The target is the plasmid mobilization relaxosome protein MobC, from Eubacteriales.

Target sequence: MKRSIFVGVRFQPEEYEFLCEKAEKDPETRMRTGSKNLSAYVRKKTLQESGYQKELQIQKELKELVYQFRKIGTNINQATKQLHIGYEPAAAADRLEKNMKILEQQFEKMKEELKQTYGNHEDIKH

Starting minibinder sequence: SKEELMKEMKELHKIAAQALSALRKLAAALKKPESPEAKKELKKGQKEYNKAEKKLEKLYDKMIKQ

All structures and binding outcomes here are computed, not measured, and would need confirming by experiment.

## Candidate 1

What does I15L/L30Y do to the strength of the complex? It is predicted to weaken it greatly, so the starting design remains the baseline.

Binder Leu30 sits among the target's small Ala79, Pro89, Ala92 and Ala93. Tyrosine leaves Pro89, reaches target Leu83 and Leu96, and hydrogen-bonds to Thr80, but binder Leu23 and Lys39 lose contacts. The ring may be too bulky here. Binder Leu15 also only grazes target Phe69, where isoleucine packed, so either mutation could be responsible.

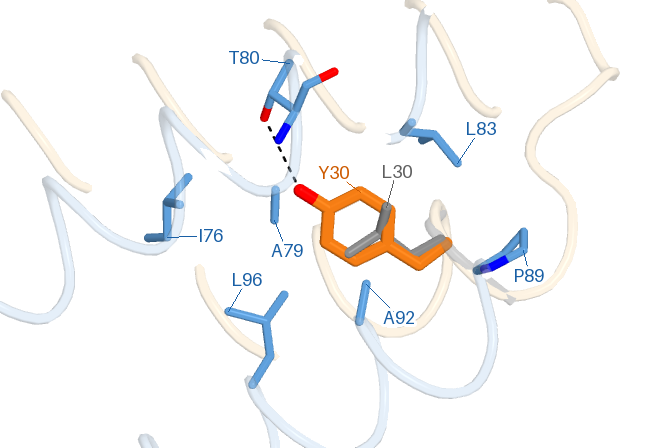
L30Y, with the old side chain gray, the new one orange, and target residues including Ala79, Thr80 and Pro89 blue. Here and below, any dashes link polar atoms that lie close in one sampled model; the text counts only contacts that most of the models share.

## Candidate 2

May I ask whether M9K/Q46L is bad news for binding? Yes, predicted binding weakens, and the baseline stays.

Binder Met9 lies against target Lys111, Leu114 and Ile124, of which lysine keeps only Leu114. Binder Leu46 still touches target Ile76 but cannot make glutamine's hydrogen bond to Asn77. Both losses plausibly contribute.

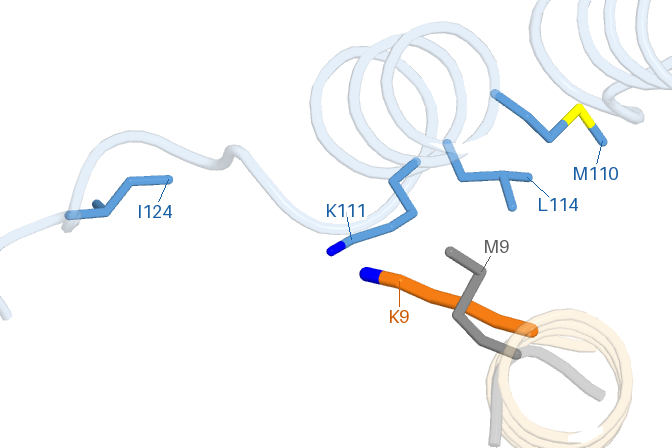
M9K beside target Lys111, Leu114 and Ile124.

## Candidate 3

Does binding survive I15L/L20Q intact? No, it is predicted to weaken, and the pair is dropped.

Binder Leu20 rests on target Met100, Leu103 and Glu104; glutamine trades that packing for a hydrogen bond to the Met100 backbone. Binder Leu15 again scarcely reaches target Phe69, suggesting that isoleucine's branching fits better.

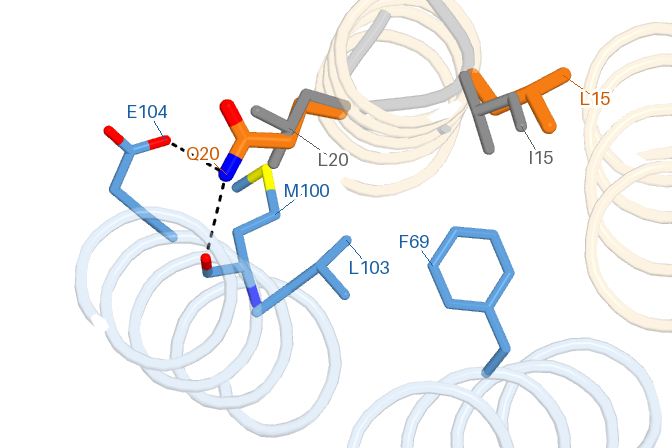
L20Q and I15L with target Phe69, Met100, Leu103 and Glu104.

## Candidate 4

K10R/E53D: keep or toss, binding-wise? Toss; computed binding is far worse.

Binder Arg10 exchanges lysine's contact with target Asp123 for a salt bridge to Glu122. Binder Asp53 pairs with target Arg70 but loses glutamate's packing against Phe69, while binder Glu57 loses its own bridge to Arg70. The new charge pairs apparently cannot repay these losses.

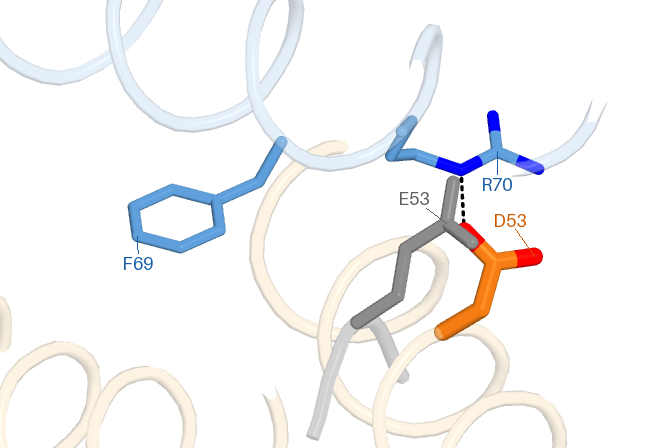
E53D near target Phe69 and Arg70.

## Candidate 5

Quick check on H13Y/E53Q: gain, loss, or wash? A predicted wash, so the baseline stands.

Binder His13 only brushes target Ile124 and Lys125, whereas tyrosine settles against Lys111. Binder Gln53 preserves glutamate's contacts with target Phe69 and Arg70, hinting that reach matters more there than charge.

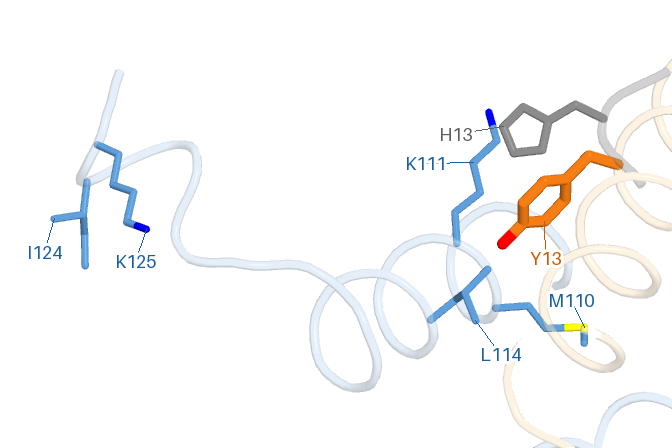
H13Y with target Lys111, Ile124 and Lys125.

## Candidate 6

What does L30I/E53P do to the strength of the complex? The modelled complex is much weaker, and neither mutation is kept.

Binder Ile30 gives up target Ala79 for Leu96. Binder Pro53 keeps target Phe69 but loses Arg70, and binder Ile15, Leu23 and Leu56 all shed contacts. Proline cannot donate a backbone hydrogen bond and may distort the second helix, though its effect is not isolated.

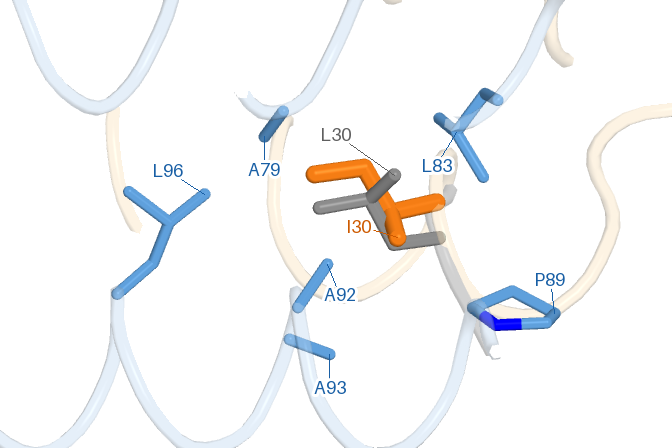
L30I among target Ala79, Pro89, Ala92, Ala93 and Leu96.

## Candidate 7

Is H13W/L20F bad news for binding? No, the prediction is neither good nor bad, and the baseline is unchanged.

Unlike histidine, binder Trp13 lies against target Phe107, Met110 and Lys111. Binder Phe20 retains leucine's partners and adds Phe107. Binder Leu23, however, parts from target Ile72 and Leu96, so the larger rings may gain in one place what they cost in another.

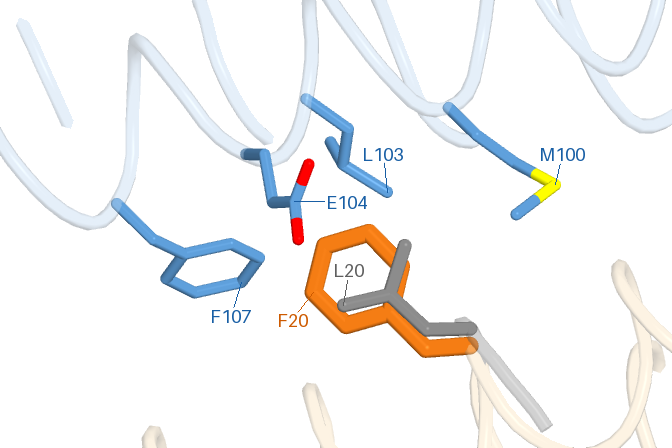
L20F with target Met100, Leu103, Glu104 and Phe107.

## Candidate 8

Does binding survive Y49F/Y60V intact? Yes, and it is predicted to improve. This candidate becomes the baseline.

Binder Phe49 loses tyrosine's hydrogen bond to the target Phe69 backbone and its contact with Gly73, but stays against Phe69, Ile72 and Ile76. Binder Val60 keeps target Leu62 and Val66, leaving target Lys63 to binder Ile64. Purely nonpolar side chains may suit these greasy patches, although neither mutation can take sole credit.

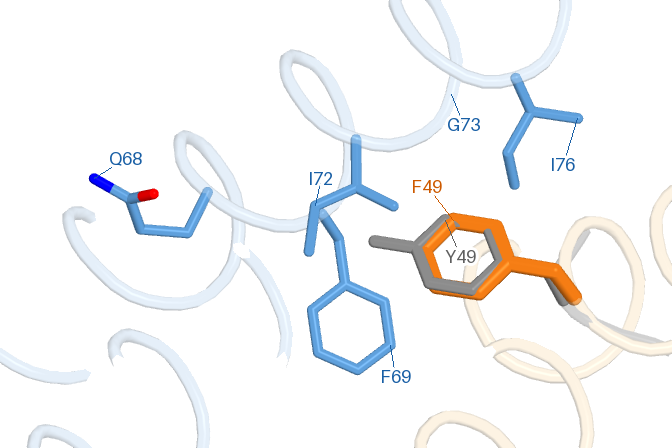
Y49F with target Phe69, Ile72, Gly73 and Ile76.

## Candidate 9

L23F/R24Y: keep or toss? Toss; predicted binding falls sharply.

Binder Leu23 touches target Ile72 and Met100, but phenylalanine holds only Met100. Binder Tyr24 finds no lasting partner, where arginine leaned on that same methionine. Binder Leu12, Ile15 and Leu30 also lose contacts, as if added bulk were prying the helices apart.

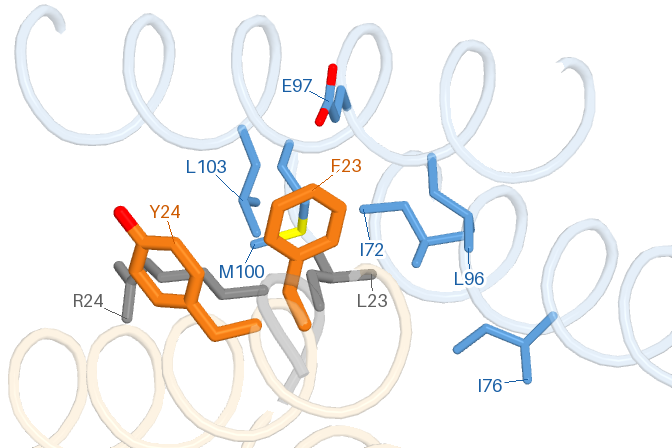
L23F and R24Y near target Ile72, Leu96 and Met100.

## Candidate 10

Quick check on L20E/R24L: gain, loss, or wash? A wash in the computation, so the baseline holds.

Binder Glu20 keeps target Met100, loses leucine's packing with Leu103 and Glu104, and brings a like charge near Glu104. Binder Leu24 touches target Met100 as arginine did. This looks unfavorable, and the contacts do not explain why it is tolerated.

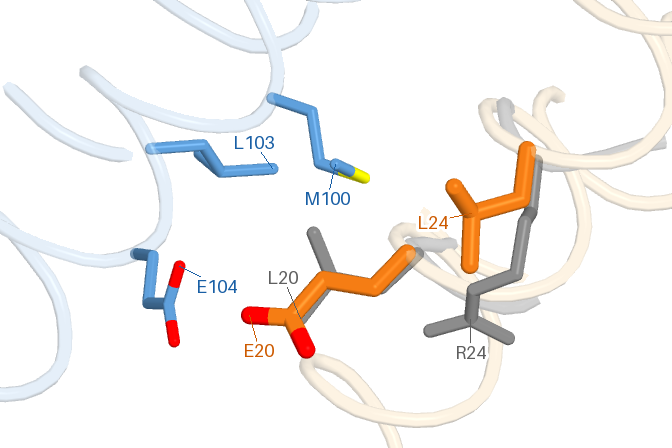
L20E and R24L with target Met100, Leu103 and Glu104.

## Candidate 11

What does A19F/L20K do to the strength of the complex? It is expected to weaken it severely, and both mutations are discarded.

Binder Phe19 adds target Leu103 to alanine's contact with Phe69, but binder Ile15 and Glu53 lose their hold on Phe69, which suggests crowding. Binder Lys20 also replaces leucine's packing with a salt bridge to target Glu104, so the cause may be shared.

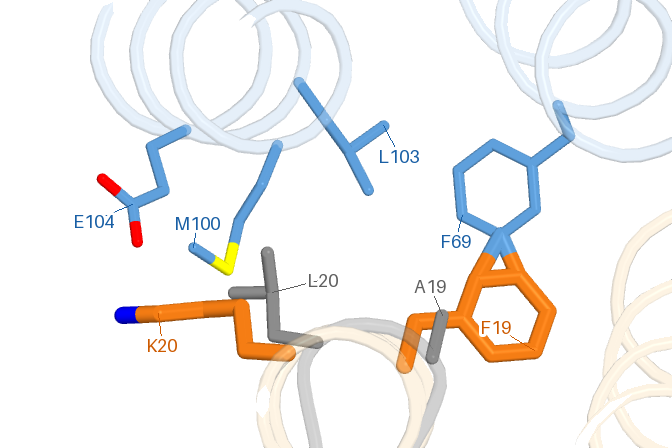
L20K and A19F with target Phe69, Met100, Leu103 and Glu104.

## Candidate 12

May I ask whether A52Y/L56F is bad news? No, predicted binding is about the same, and the baseline stays.

Binder Ala52 hardly meets target Phe69, and tyrosine makes no stable contact. Binder Phe56 adds target Phe107 to leucine's partners Leu65, Val66 and Phe69. Losses elsewhere, including binder Ile15 against target Phe69, may offset that gain.

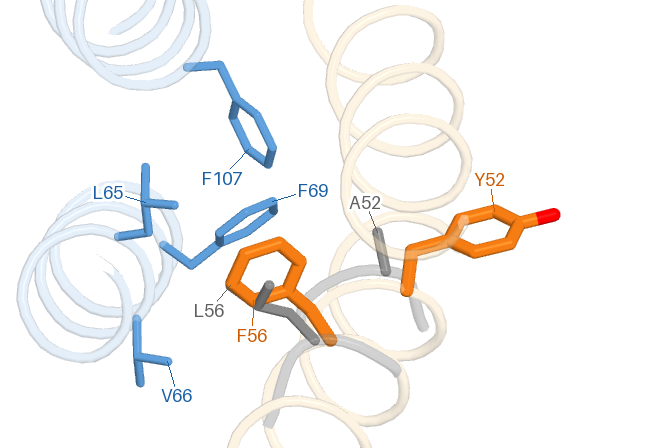
L56F and A52Y with target Leu65, Val66, Phe69 and Phe107.

## Candidate 13

Does binding survive A27I/E53Q intact? Yes, and computed binding improves, making this the baseline.

Binder Ala27 touches only target Glu97; isoleucine also reaches Leu96 and Met100, plausibly filling spare hydrophobic space. Binder Gln53 keeps target Phe69 but releases Arg70. Since E53Q appeared earlier in a neutral pair, Ile27 is the likelier contributor, though it is never tested alone.

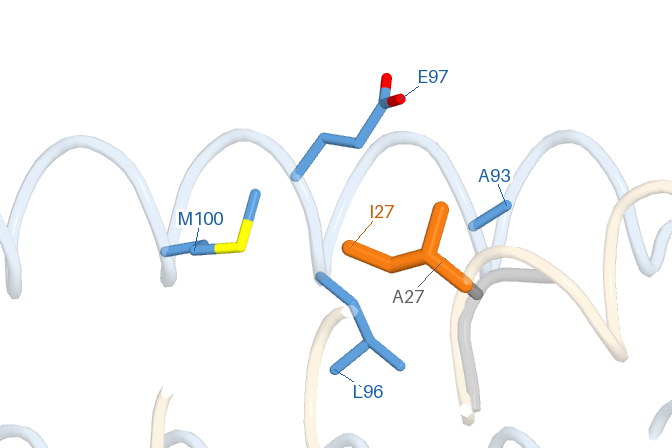
A27I with target Ala93, Leu96, Glu97 and Met100.

## Candidate 14

K39A/Q53Y: keep or toss, binding-wise? Either, as predicted binding hardly moves. The baseline is retained.

Binder Ala39 gives up most of lysine's contact with target Leu83 and His84. Binder Tyr53 stays on target Phe69 and adds packing and a hydrogen bond to Arg70, but binder Glu57 loses its salt bridge there. These changes may cancel.

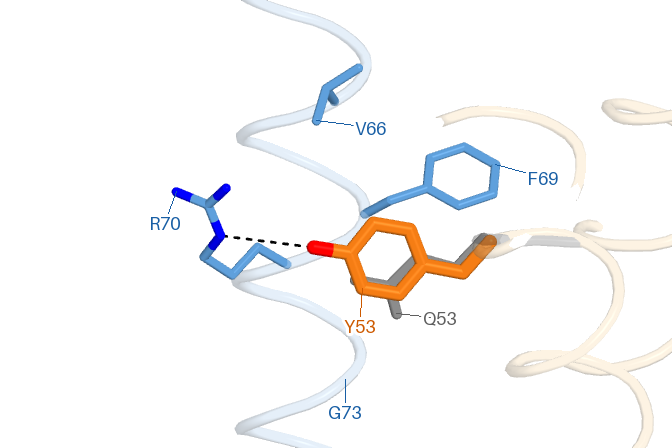
Q53Y with target Val66, Phe69, Arg70 and Gly73.

## Candidate 15

Quick check on I27H/Q53Y: gain, loss, or wash? A predicted loss, so the pair is set aside.

Binder His27 touches target Ala93 instead of Leu96, Glu97 and Met100, and binder Arg24 and Lys31 lose their salt bridges. Binder Tyr53 again spans target Phe69 and Arg70. It was tolerated in the previous pair, so suspicion falls on the polar histidine.

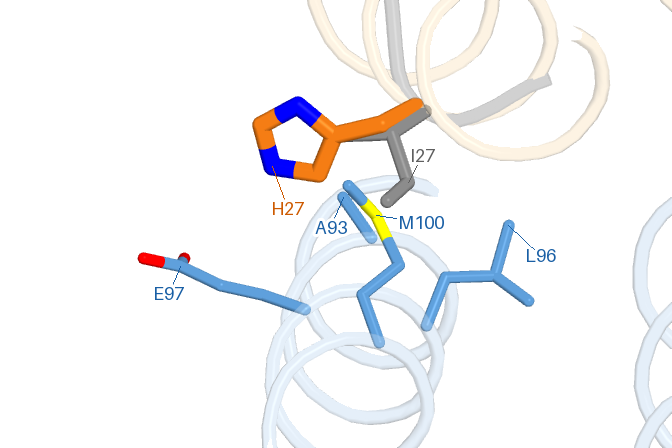
I27H with target Ala93, Leu96, Glu97 and Met100.

## Candidate 16

What does L5P/K31R do to the strength of the complex? Nothing notable is predicted, and the baseline remains.

Binder Pro5 touches target Tyr118 as leucine did; proline may be easier to accommodate near a helix's start. Binder Arg31 keeps lysine's salt bridge to target Glu97, adds one to Asp94 and touches Ala93, with no evident net benefit.

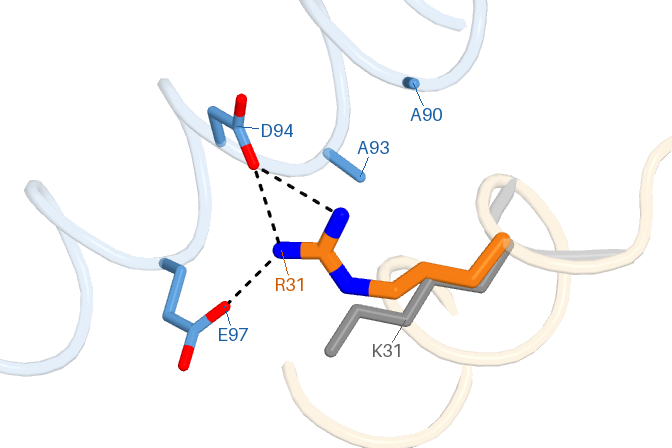
K31R with target Ala93, Asp94 and Glu97.

## What the predictions favor

The best design overall is candidate 13, which carries A27I/Y49F/E53Q/Y60V relative to the start.

Final sequence: SKEELMKEMKELHKIAAQALSALRKLIAALKKPESPEAKKELKKGQKEFNKAQKKLEKLVDKMIKQ

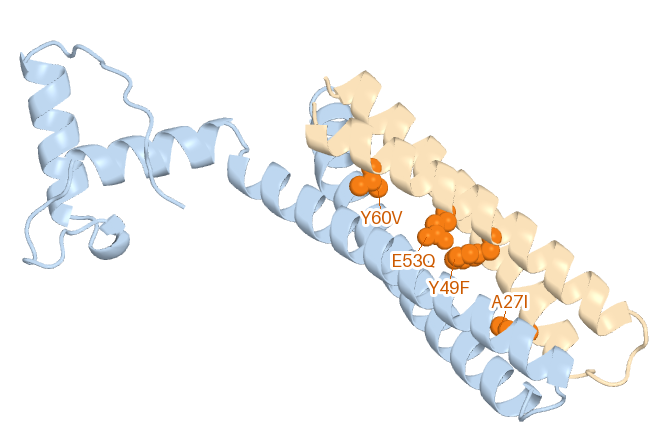
The final complex, with the target pale blue, the binder pale orange and the mutated side chains as orange spheres.

The predictions favor closely fitted nonpolar side chains along the target's helices. On the binder's first helix, that means Ile15 and a small Ala19 against target Phe69, Leu23 between target Ile72 and Met100, Ile27 against target Leu96 and Met100, and Leu30 in the target's alanine-rich patch. On the second, binder Phe49, Leu56 and Val60 cover the target's hydrophobic stripe from Leu62 to Ile76.

The favored design also keeps polar links from binder Gln46 to target Asn77 and Thr80, and from binder Arg24, Lys31 and Glu57 to target Glu104, Glu97 and Arg70, respectively. Binder position 53 accepts glutamate, glutamine or tyrosine, while position 20 follows no simple rule.

Because mutations come in pairs, the cautions are inferences. In the binder, the predictions disfavor rings at positions 19, 23 and 30, histidine at 27, leucine at 15, and aspartate or proline at 53. An extra salt bridge or a larger side chain is no assurance of better predicted binding, especially when neighboring packing is lost.